# Side-chain replacements in a nanobody modelled against fungal profilin

The target is a profilin from Eurotiomycetes, possibly one domain of the full protein. Its site comprises a β-strand, a neighbouring helix with exposed hydrophobic side chains, and nearby loops.

Target sequence: MKVIVDSFKPTSRDDEVKEVQSSGFFVGGEKYVTLKSDDSRLYGKKGKEGIVIVKTKKALLIAHYPETVQPGAATNTVETLGDYLSGLGY

Starting nanobody: QVQLQESGGGLVQPGGSLRLSCAASGTITDLMPMGWYRQAPGKERELVASILPGGITVYAESVEGRFTISRDNVKNTLYLQMNSLKPEDTAMYYCRDERTGSWGQGTQVTVSS

Folding the sequences together gives this model.
């Protein structure tokens, strides 16, 4: 989880590449290739299955979506839940 | 409005397993976001797991890989399978209908040696 937590922190230099962008990351012993990352979200895949990690004010949430779910739909659903929980102070 | 009732809590040793059930008074479907939350004494209620449309499951980092959320739309029941339980998992566990904000009454889980 250190690599994942660090992915949500700003770098000390503009050209610094975060480890998740270059090496991917592990959840539950499974390795995922990074698709996208920003200050609050980390998107990855393992084969056709996907994962979205969302940092909220009080929680780190890990969403799994099966190969039958389009990444856009899964991302929107998890972001809506994360935004809702953040609005409530979670 | 769906009425929710949790069951399946109890006292268990560290490393043990429990399965929580949440019986719904009305029909539940794959389109209904539902979740499990927990609250330990003196702490804020926190999200444990959610099940969202399309088979998407969401877990708090602290329970990822140990807990599994699922539901049975025929039985109108939401489940939380809890494995490798730790003393830190001791809390009152609540089922929630995320669409309406409805809560169940809670079931106590105590993990103690």
């Amino acid at each position: 989880m250190k690599v994942i937590v660090d992915s949500f922190k700003p770098t000390s230099r503009d050209d610094e590449v975060k480890e998740v962008q270059s090496s991917g990351f592990f959840v539950g012993g499974e390795k995922y290739v990074t698709l996208k990352s920003d200050d609050s979200r980390l998107y990855g895949k393992k084969g056709k299955e996907g994962i979205v990690i969302v940092k909220t004010k009080k929680a780190l949430l890990i969403a799994h979506y099966p190969e039958t779910v389009q990444p856009g739909a899964a991302t929107n659903t998890v972001e809506t839940l994360g935004d809702y929980l953040s609005g409530l102070g979670y | 409005q769906v009425q929710l009732q949790e069951s399946g809590g109890g006292l268990v040793q560290p490393g043990g397993s429990l399965r929580l059930s949440c019986a719904a008074s009305g029909t539940i479907t794959d389109l209904m976001p539902m979740g499990w939350y927990r609250q330990a004494p003196g702490k804020e209620r926190e999200l444990v797991a959610s099940i969202l449309p399309g088979g998407i499951t969401v877990y708090a980092e602290s329970v990822e890989g140990r807990f599994t959320i699922s539901r049975d739309n025929v039985k109108n029941t939401l489940y939380l399978q809890m494995n490798s339980l730790k003393p830190e998992d001791t809390a009152m566990y609540y089922c929630r209908d995320e669409r309406t904000g409805s809560w169940g009454q809670g079931t106590q889980v105590t993990v103690s040696s």

None of these binders has been made or assayed; all structures and outcomes are computed. Numbering is sequential along each chain and follows no antibody scheme.

Initially, CDR2 Thr57 and Tyr59 and framework Glu61 form backbone hydrogen bonds with profilin's strand at His64, Ile62 and Leu60, respectively. Binder Leu52, Ile56 and Val58 reach the helix, CDR3 Arg96 hydrogen-bonds to target Tyr84, and framework Glu44 forms a salt bridge with target Lys58. Each mutant is compared with the parent, the best design so far. All replacements are in the binder.

## Val58Ser/Tyr59His

Swapping in Val58Ser/Tyr59His is predicted to leave a far weaker binder. In the parent, Val58 packs against target Ala63 and Leu81, and Tyr59 against target His64. The mutant has no reliable pose, plausibly because smaller, more polar side chains support the strand pairing poorly.

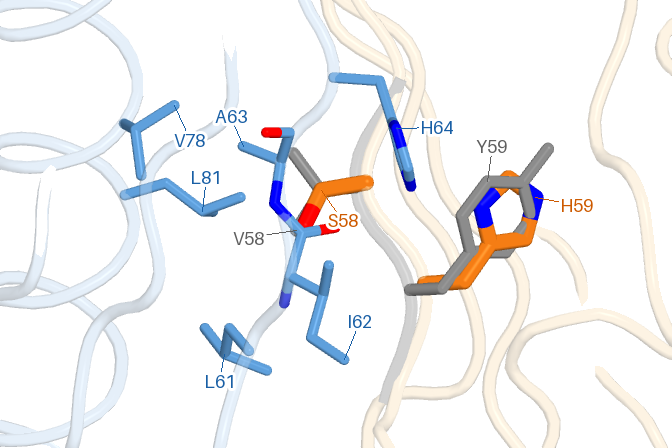
Val58Ser/Tyr59His laid onto the parent's pose near target Ala63, His64 and Leu81, with old side chains gray, new ones orange and target residues blue. The close-ups each come from a single predicted structure, whose polar contacts are dashed; only those that persist from model to model count as bonds in the text.

## Pro53Ser/Arg99Asn

Modelling places Pro53Ser/Arg99Asn about level with the parent. CDR2 residue 53 only grazes target Thr77 as proline or serine, and CDR3 residue 99 makes no stable contact in either form. Both appear peripheral, and the parent is retained.

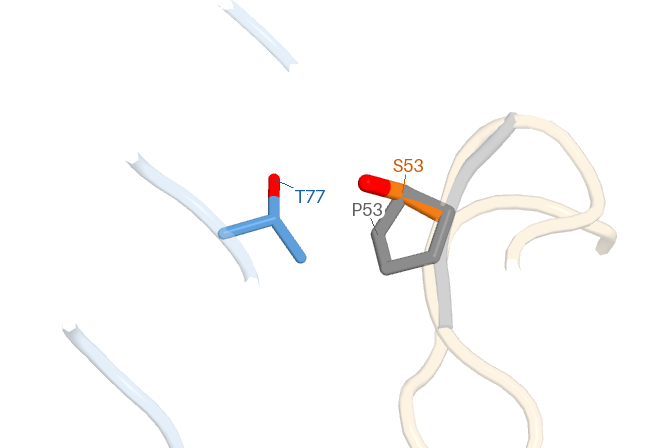
Pro53Ser beside target Thr77.

## Val58Thr/Tyr59Gly

Predicted binding with Val58Thr/Tyr59Gly worsens sharply, and placement becomes uncertain. Threonine keeps valine's shape but brings a hydroxyl to hydrophobic target Ala63 and Leu81. Glycine removes the ring against target His64 and favors strands poorly. Either could be responsible.

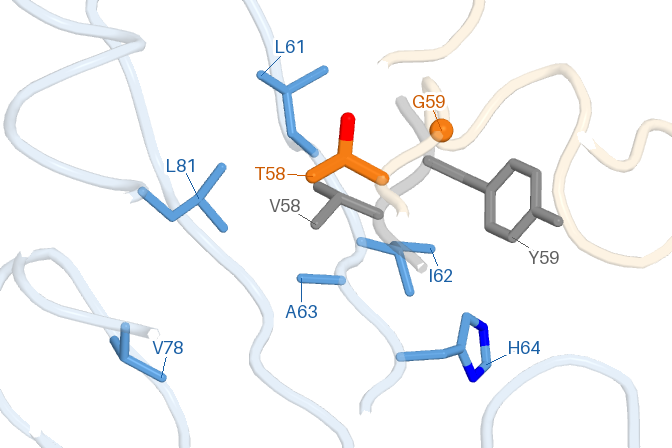
Val58Thr/Tyr59Gly with target Ile62, Ala63, His64 and Leu81.

## Ile56Met/Glu98Tyr/Arg99Asn

The set Ile56Met/Glu98Tyr/Arg99Asn is predicted to outperform the parent and is carried forward. CDR3 Glu98 has no stable contact, whereas Tyr98 covers target Leu81 and Tyr84, a surface suited to an aromatic ring. Met56 keeps target Tyr65 and Ala74 while trading Val69 for Thr77, and Asn99 brushes target Tyr84.

Binder Pro33 and Tyr37 gain packing against target Tyr84 and Leu85, respectively, and Arg96 now bonds to the Tyr84 backbone. Fuller coverage of the helix probably explains the gain, although no replacement is isolated.

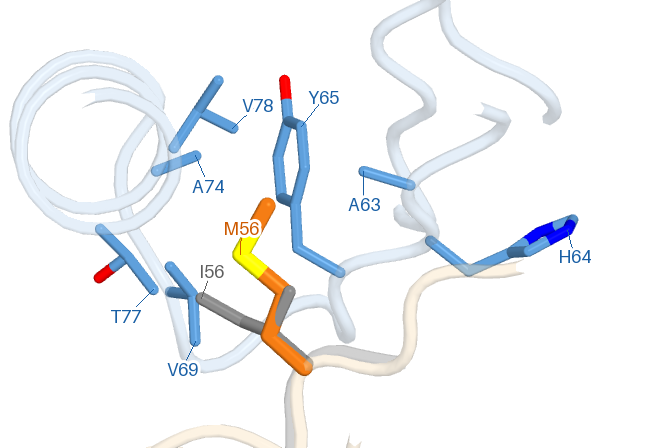
Ile56Met among target Tyr65, Val69, Ala74 and Thr77.

## Gly54Val/Tyr98Lys

Carrying Gly54Val/Tyr98Lys, the binder is greatly impaired in predicted binding. Val54 packs against target Val69, which glycine only skims, but Lys98 loses target Leu81 and Tyr84. Binder Tyr37's packing on target Leu85 and Arg96's hydrogen bond also disappear. Lost helix coverage may outweigh the added loop contact.

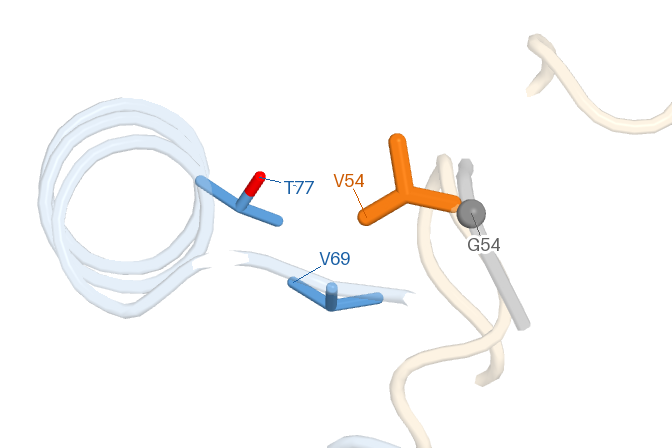
Gly54Val near target Val69 and Thr77.

## Tyr59Gln/Tyr98Leu

Introducing Tyr59Gln/Tyr98Leu is expected to weaken binding severely, and no dependable pose emerges. The binder loses its rings against target His64 on the strand and Leu81 and Tyr84 on the helix. Leucine preserves hydrophobicity, but the double change obscures whether that suffices.

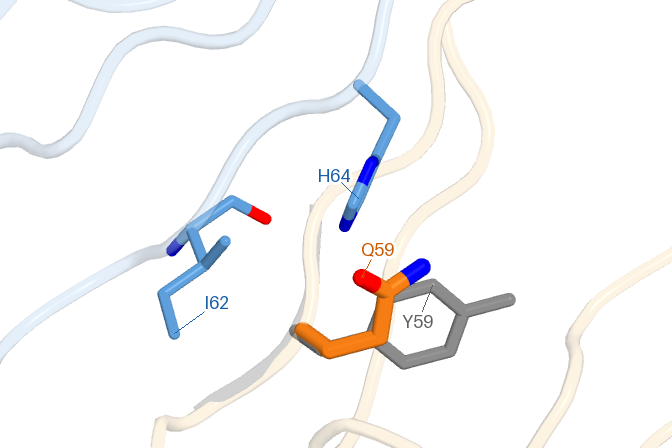
Tyr59Gln beside target Ile62 and His64.

## Pro33Val/Met56Leu

Computation puts Pro33Val/Met56Leu far below the parent, without a settled pose. Valine removes the CDR1 proline's backbone constraint beside target Tyr84. Branched leucine may also fit differently from methionine among target Tyr65, Ala74 and Thr77.

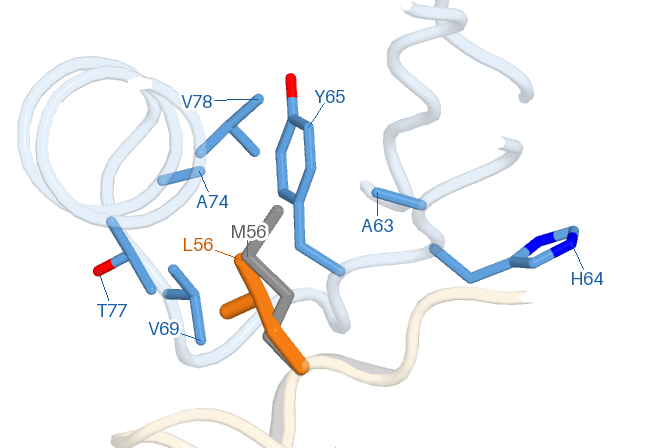
Met56Leu with target Tyr65, Ala74 and Thr77.

## Met56Trp/Val58Met

Modelled binding with Met56Trp/Val58Met deteriorates greatly, and the complex is poorly defined. Both replacements enlarge side chains that already pack between profilin's strand and helix, near Ala74 and Ala63 respectively. Crowding is a plausible cause.

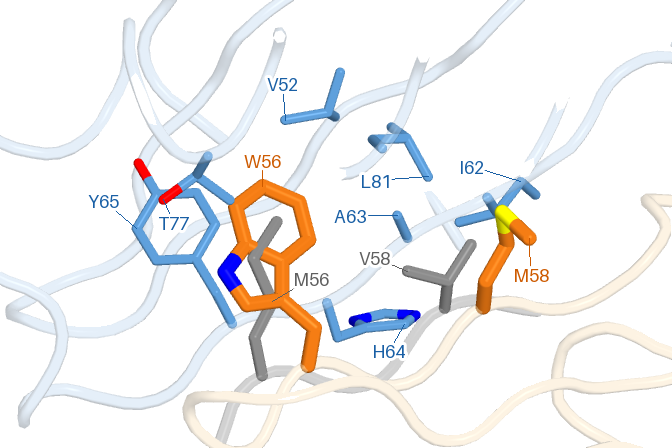
Met56Trp/Val58Met with target Ala63, Tyr65, Thr77 and Leu81.

## Met32Asp/Gly54Asn

Met32Asp/Gly54Asn surpasses the parent in predicted binding and becomes the new parent. Where glycine barely reaches profilin's loop, Asn54 packs against target Val69 and Thr77 and hydrogen-bonds to the latter, an amide suiting that hydroxyl-bearing residue. Binder Leu47 gains target Tyr90, while Leu52 loses target Leu81. CDR1 residue 32 has no stable contact either way, making Asn54 the likelier contributor.

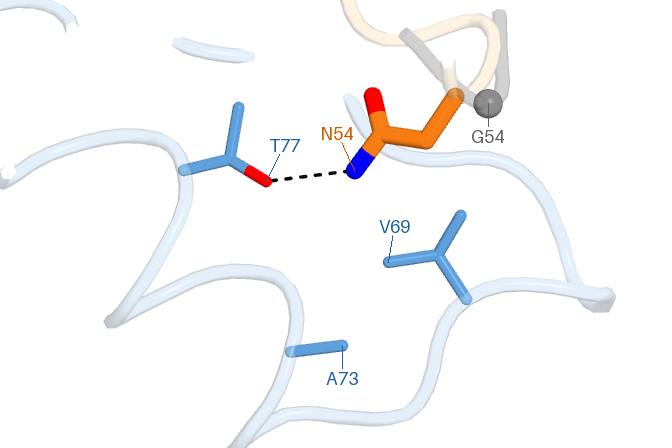
Gly54Asn with target Val69, Ala73 and Thr77.

## Leu52Arg/Gly55Pro/Arg96Lys

With Leu52Arg/Gly55Pro/Arg96Lys, predicted binding is severely impaired and no credible pose remains. Arg52 brings charge to a packing position at target Thr77, Pro55 constrains CDR2 near target His64 and Pro66, and Lys96 may not reproduce arginine's bond to the target Tyr84 backbone. Their effects cannot be separated.

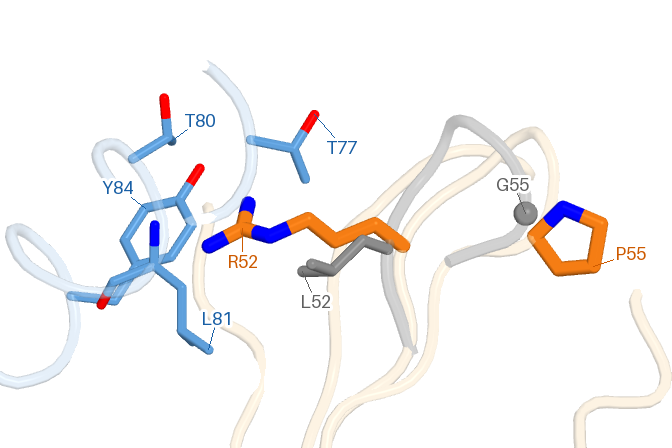
Leu52Arg/Gly55Pro laid onto the parent's pose, with target Thr77, Leu81 and Tyr84.

## Met56Thr/Tyr98Phe

Substituting Met56Thr/Tyr98Phe is expected to give a much weaker binder, whose placement is unresolved. Short, polar threonine may underfill the space among target Tyr65, Ala74 and Thr77. Phenylalanine retains a ring for target Leu81 and Tyr84, but losing the hydroxyl could also matter.

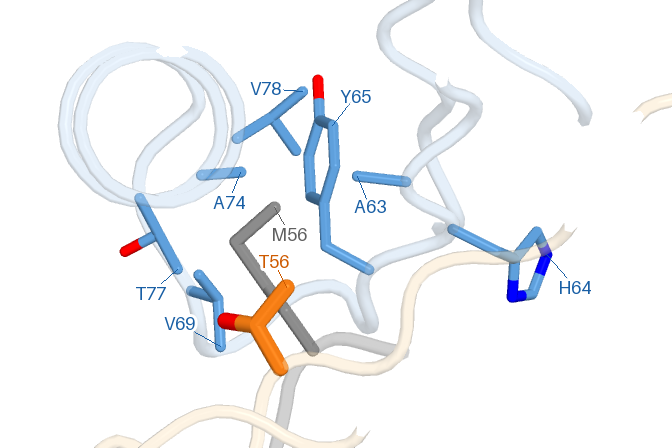
Met56Thr among target Tyr65, Ala74 and Thr77.

## Ser50Phe/Tyr98Arg

Modelling ranks Ser50Phe/Tyr98Arg below the parent. CDR2 Ser50 only grazes target Leu81, whereas Phe50 packs against target Leu85. Arg98, however, gives up target Leu81 and scarcely reaches Tyr84, and binder Tyr37 loses target Leu85 and Leu88. New contacts, including binder Val58 with target Leu61, apparently fail to offset the lost helix packing.

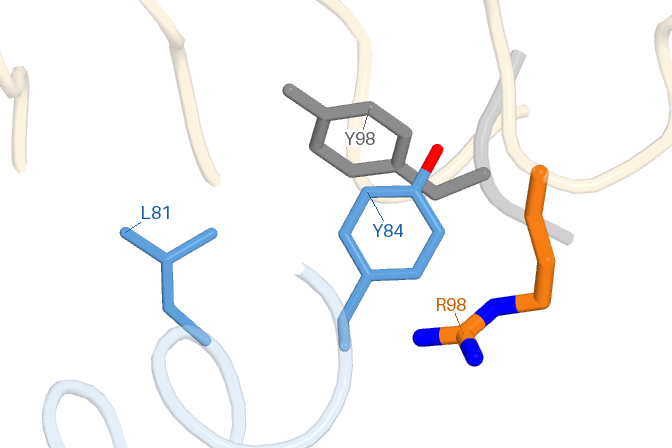
Tyr98Arg beside target Leu81 and Tyr84.

## Met56Ile/Gly101Asn

Predicted binding with Met56Ile/Gly101Asn holds roughly steady, and the parent is kept. Ile56 contacts target Tyr65, Ala74 and Thr77 as methionine does, CDR3 residue 101 stays off the interface, and packing elsewhere shows both gains and losses. Methionine thus appears dispensable here, which points toward Tyr98 as the source of the earlier gain.

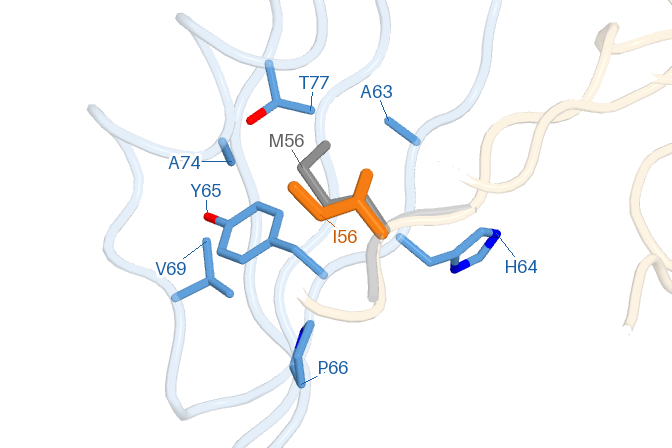
Met56Ile with target Tyr65, Ala74 and Thr77.

## Arg96Ile/Tyr98Phe

The pair Arg96Ile/Tyr98Phe is predicted to underperform the parent by a wide margin, with no trustworthy pose. Isoleucine's side chain cannot hydrogen-bond to the target Tyr84 backbone. Tyr98Phe also occurs in an earlier, much weaker mutant, so the missing hydroxyl remains an alternative explanation.

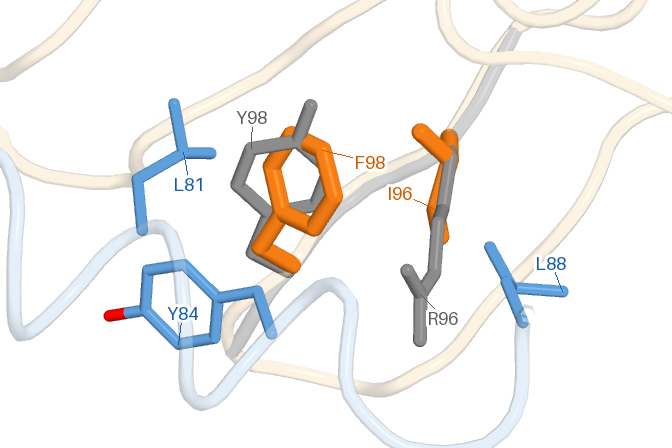
Arg96Ile/Tyr98Phe laid onto the parent's pose, near target Leu81, Tyr84 and Leu88.

## Leu52Phe/Pro53Thr

Carrying Leu52Phe/Pro53Thr, the binder improves in predicted binding, and both replacements are retained. Leu52 packs only against target Thr77, whereas the larger Phe52 spans Thr77 and Leu81 on successive helical turns. Binder Met56 gains target Val69, although Pro33, Leu47 and Asn54 each lose some packing. Residue 53 makes no stable contact, so the ring is the likelier cause, though threonine could alter the loop.

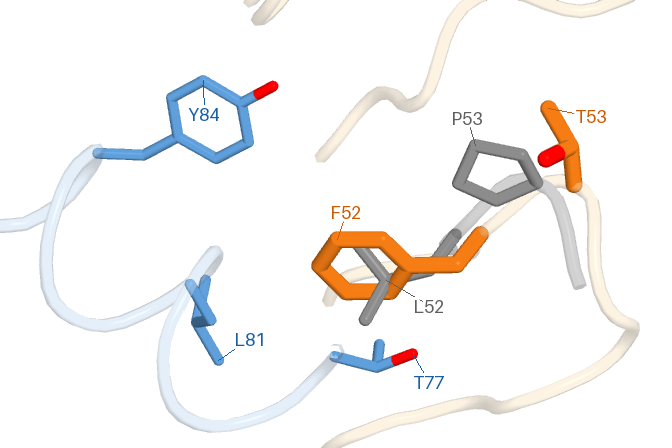
Leu52Phe/Pro53Thr with target Thr77, Leu81 and Tyr84.

## Phe52Leu/Met56Ile

Reverting with Phe52Leu/Met56Ile is predicted to leave a weaker binder. Leu52 still reaches target Thr77 and Leu81, but Ile56 loses target Val69, and binder Asn54 loses both Val69 and its bond to Thr77. Since Met56Ile is tolerated earlier, the result is consistent with Phe52 helping to seat CDR2.

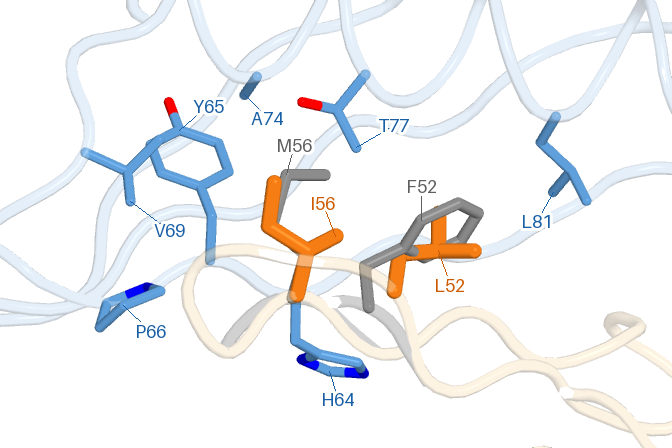
Phe52Leu/Met56Ile with target Val69, Thr77 and Leu81.

## Ser50Val/Tyr59Arg

In the computed comparison, Ser50Val/Tyr59Arg falls below the parent. Val50 adds packing against target Leu81. Arg59 keeps the backbone bond to target Ile62 but loses the packing on His64, suggesting that the ring contributes beyond strand pairing. Despite gains at binder Pro33 and Leu47, Tyr37's contact with target Leu85 and Arg96's hydrogen bond are also lost.

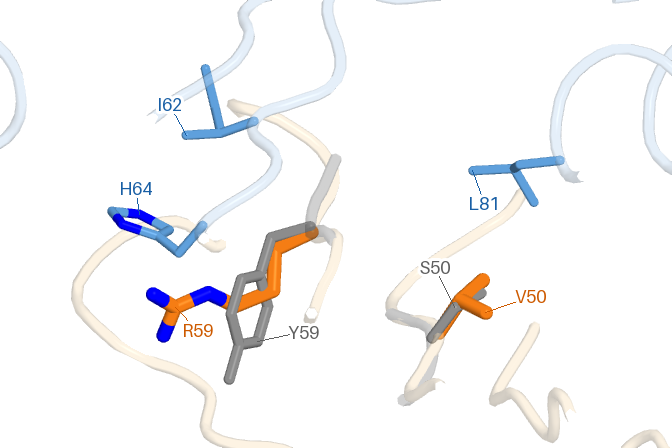
Ser50Val/Tyr59Arg with target Ile62, His64 and Leu81.

## Pro33Val/Met56Ile

Expected binding with Pro33Val/Met56Ile drops steeply. The local contacts do not explain this: Val33 packs against target Tyr84, which proline now only brushes, and Ile56 keeps methionine's partners. Elsewhere, binder Asn54 loses target Val69 and Arg96 loses its hydrogen bond. Both Pro33Val mutants fare very poorly, suggesting a structural role for proline, although both also change residue 56.

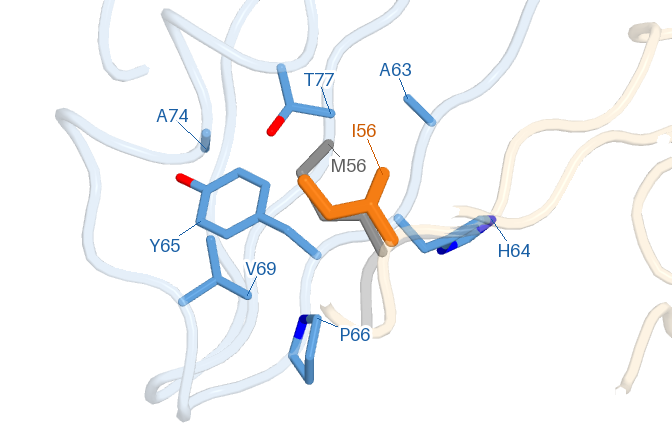
Met56Ile among target Tyr65, Val69, Ala74 and Thr77.

## Gly55Gln/Thr57Gln

Gly55Gln/Thr57Gln is predicted to underperform the parent. Gln55 packs against target Pro66, which glycine only skims, and Gln57 preserves the backbone bond to target His64. The contacts offer no explanation; glycine's turn geometry or threonine's strand preference may matter.

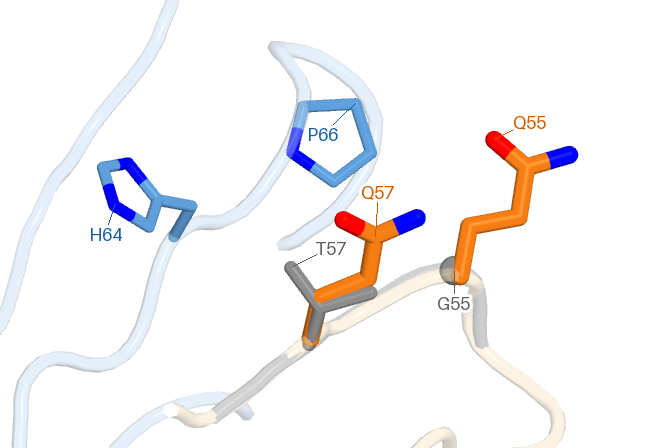
Gly55Gln/Thr57Gln beside target His64 and Pro66.

## What the predictions favor

The best design carries Met32Asp/Leu52Phe/Pro53Thr/Gly54Asn/Ile56Met/Glu98Tyr/Arg99Asn. Its modelled interface is confident, and its predicted binding far exceeds that of the starting nanobody.

Final sequence: QVQLQESGGGLVQPGGSLRLSCAASGTITDLDPMGWYRQAPGKERELVASIFTNGMTVYAESVEGRFTISRDNVKNTLYLQMNSLKPEDTAMYYCRDYNTGSWGQGTQVTVSS

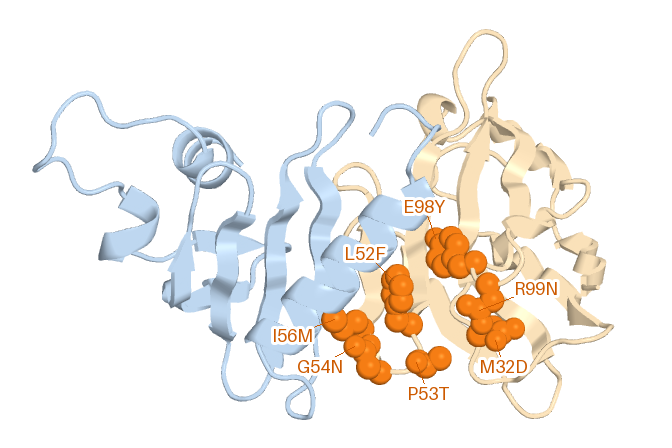
The final complex, with the target pale blue, the binder pale orange and side chains that differ from the start as orange spheres.

Along profilin's strand, the predictions favor backbone pairing through binder Thr57, Tyr59 and Glu61, with compact, hydrophobic Val58 against target Ala63 and Leu81 and the Tyr59 ring against target His64. Framework Glu44 and Glu64 supply polar contacts to target Lys58 and His64.

Along the helix, they favor aromatic cover: binder Phe52 on target Thr77 and Leu81, Tyr98 on Leu81 and Tyr84, and Tyr37 on Leu85 and Leu88. Binder position 56 suits methionine, or in some backgrounds isoleucine, while Asn54 and Arg96 provide hydrogen bonds to target Thr77 and the Tyr84 backbone.

The predictions argue against polar residues at binder position 58, extra bulk at 56 and 58, charge at 52 or 98, and replacing Pro33, Gly55, Tyr59, Arg96 or Tyr98. Because every mutant combines replacements, these single-position preferences remain inferences.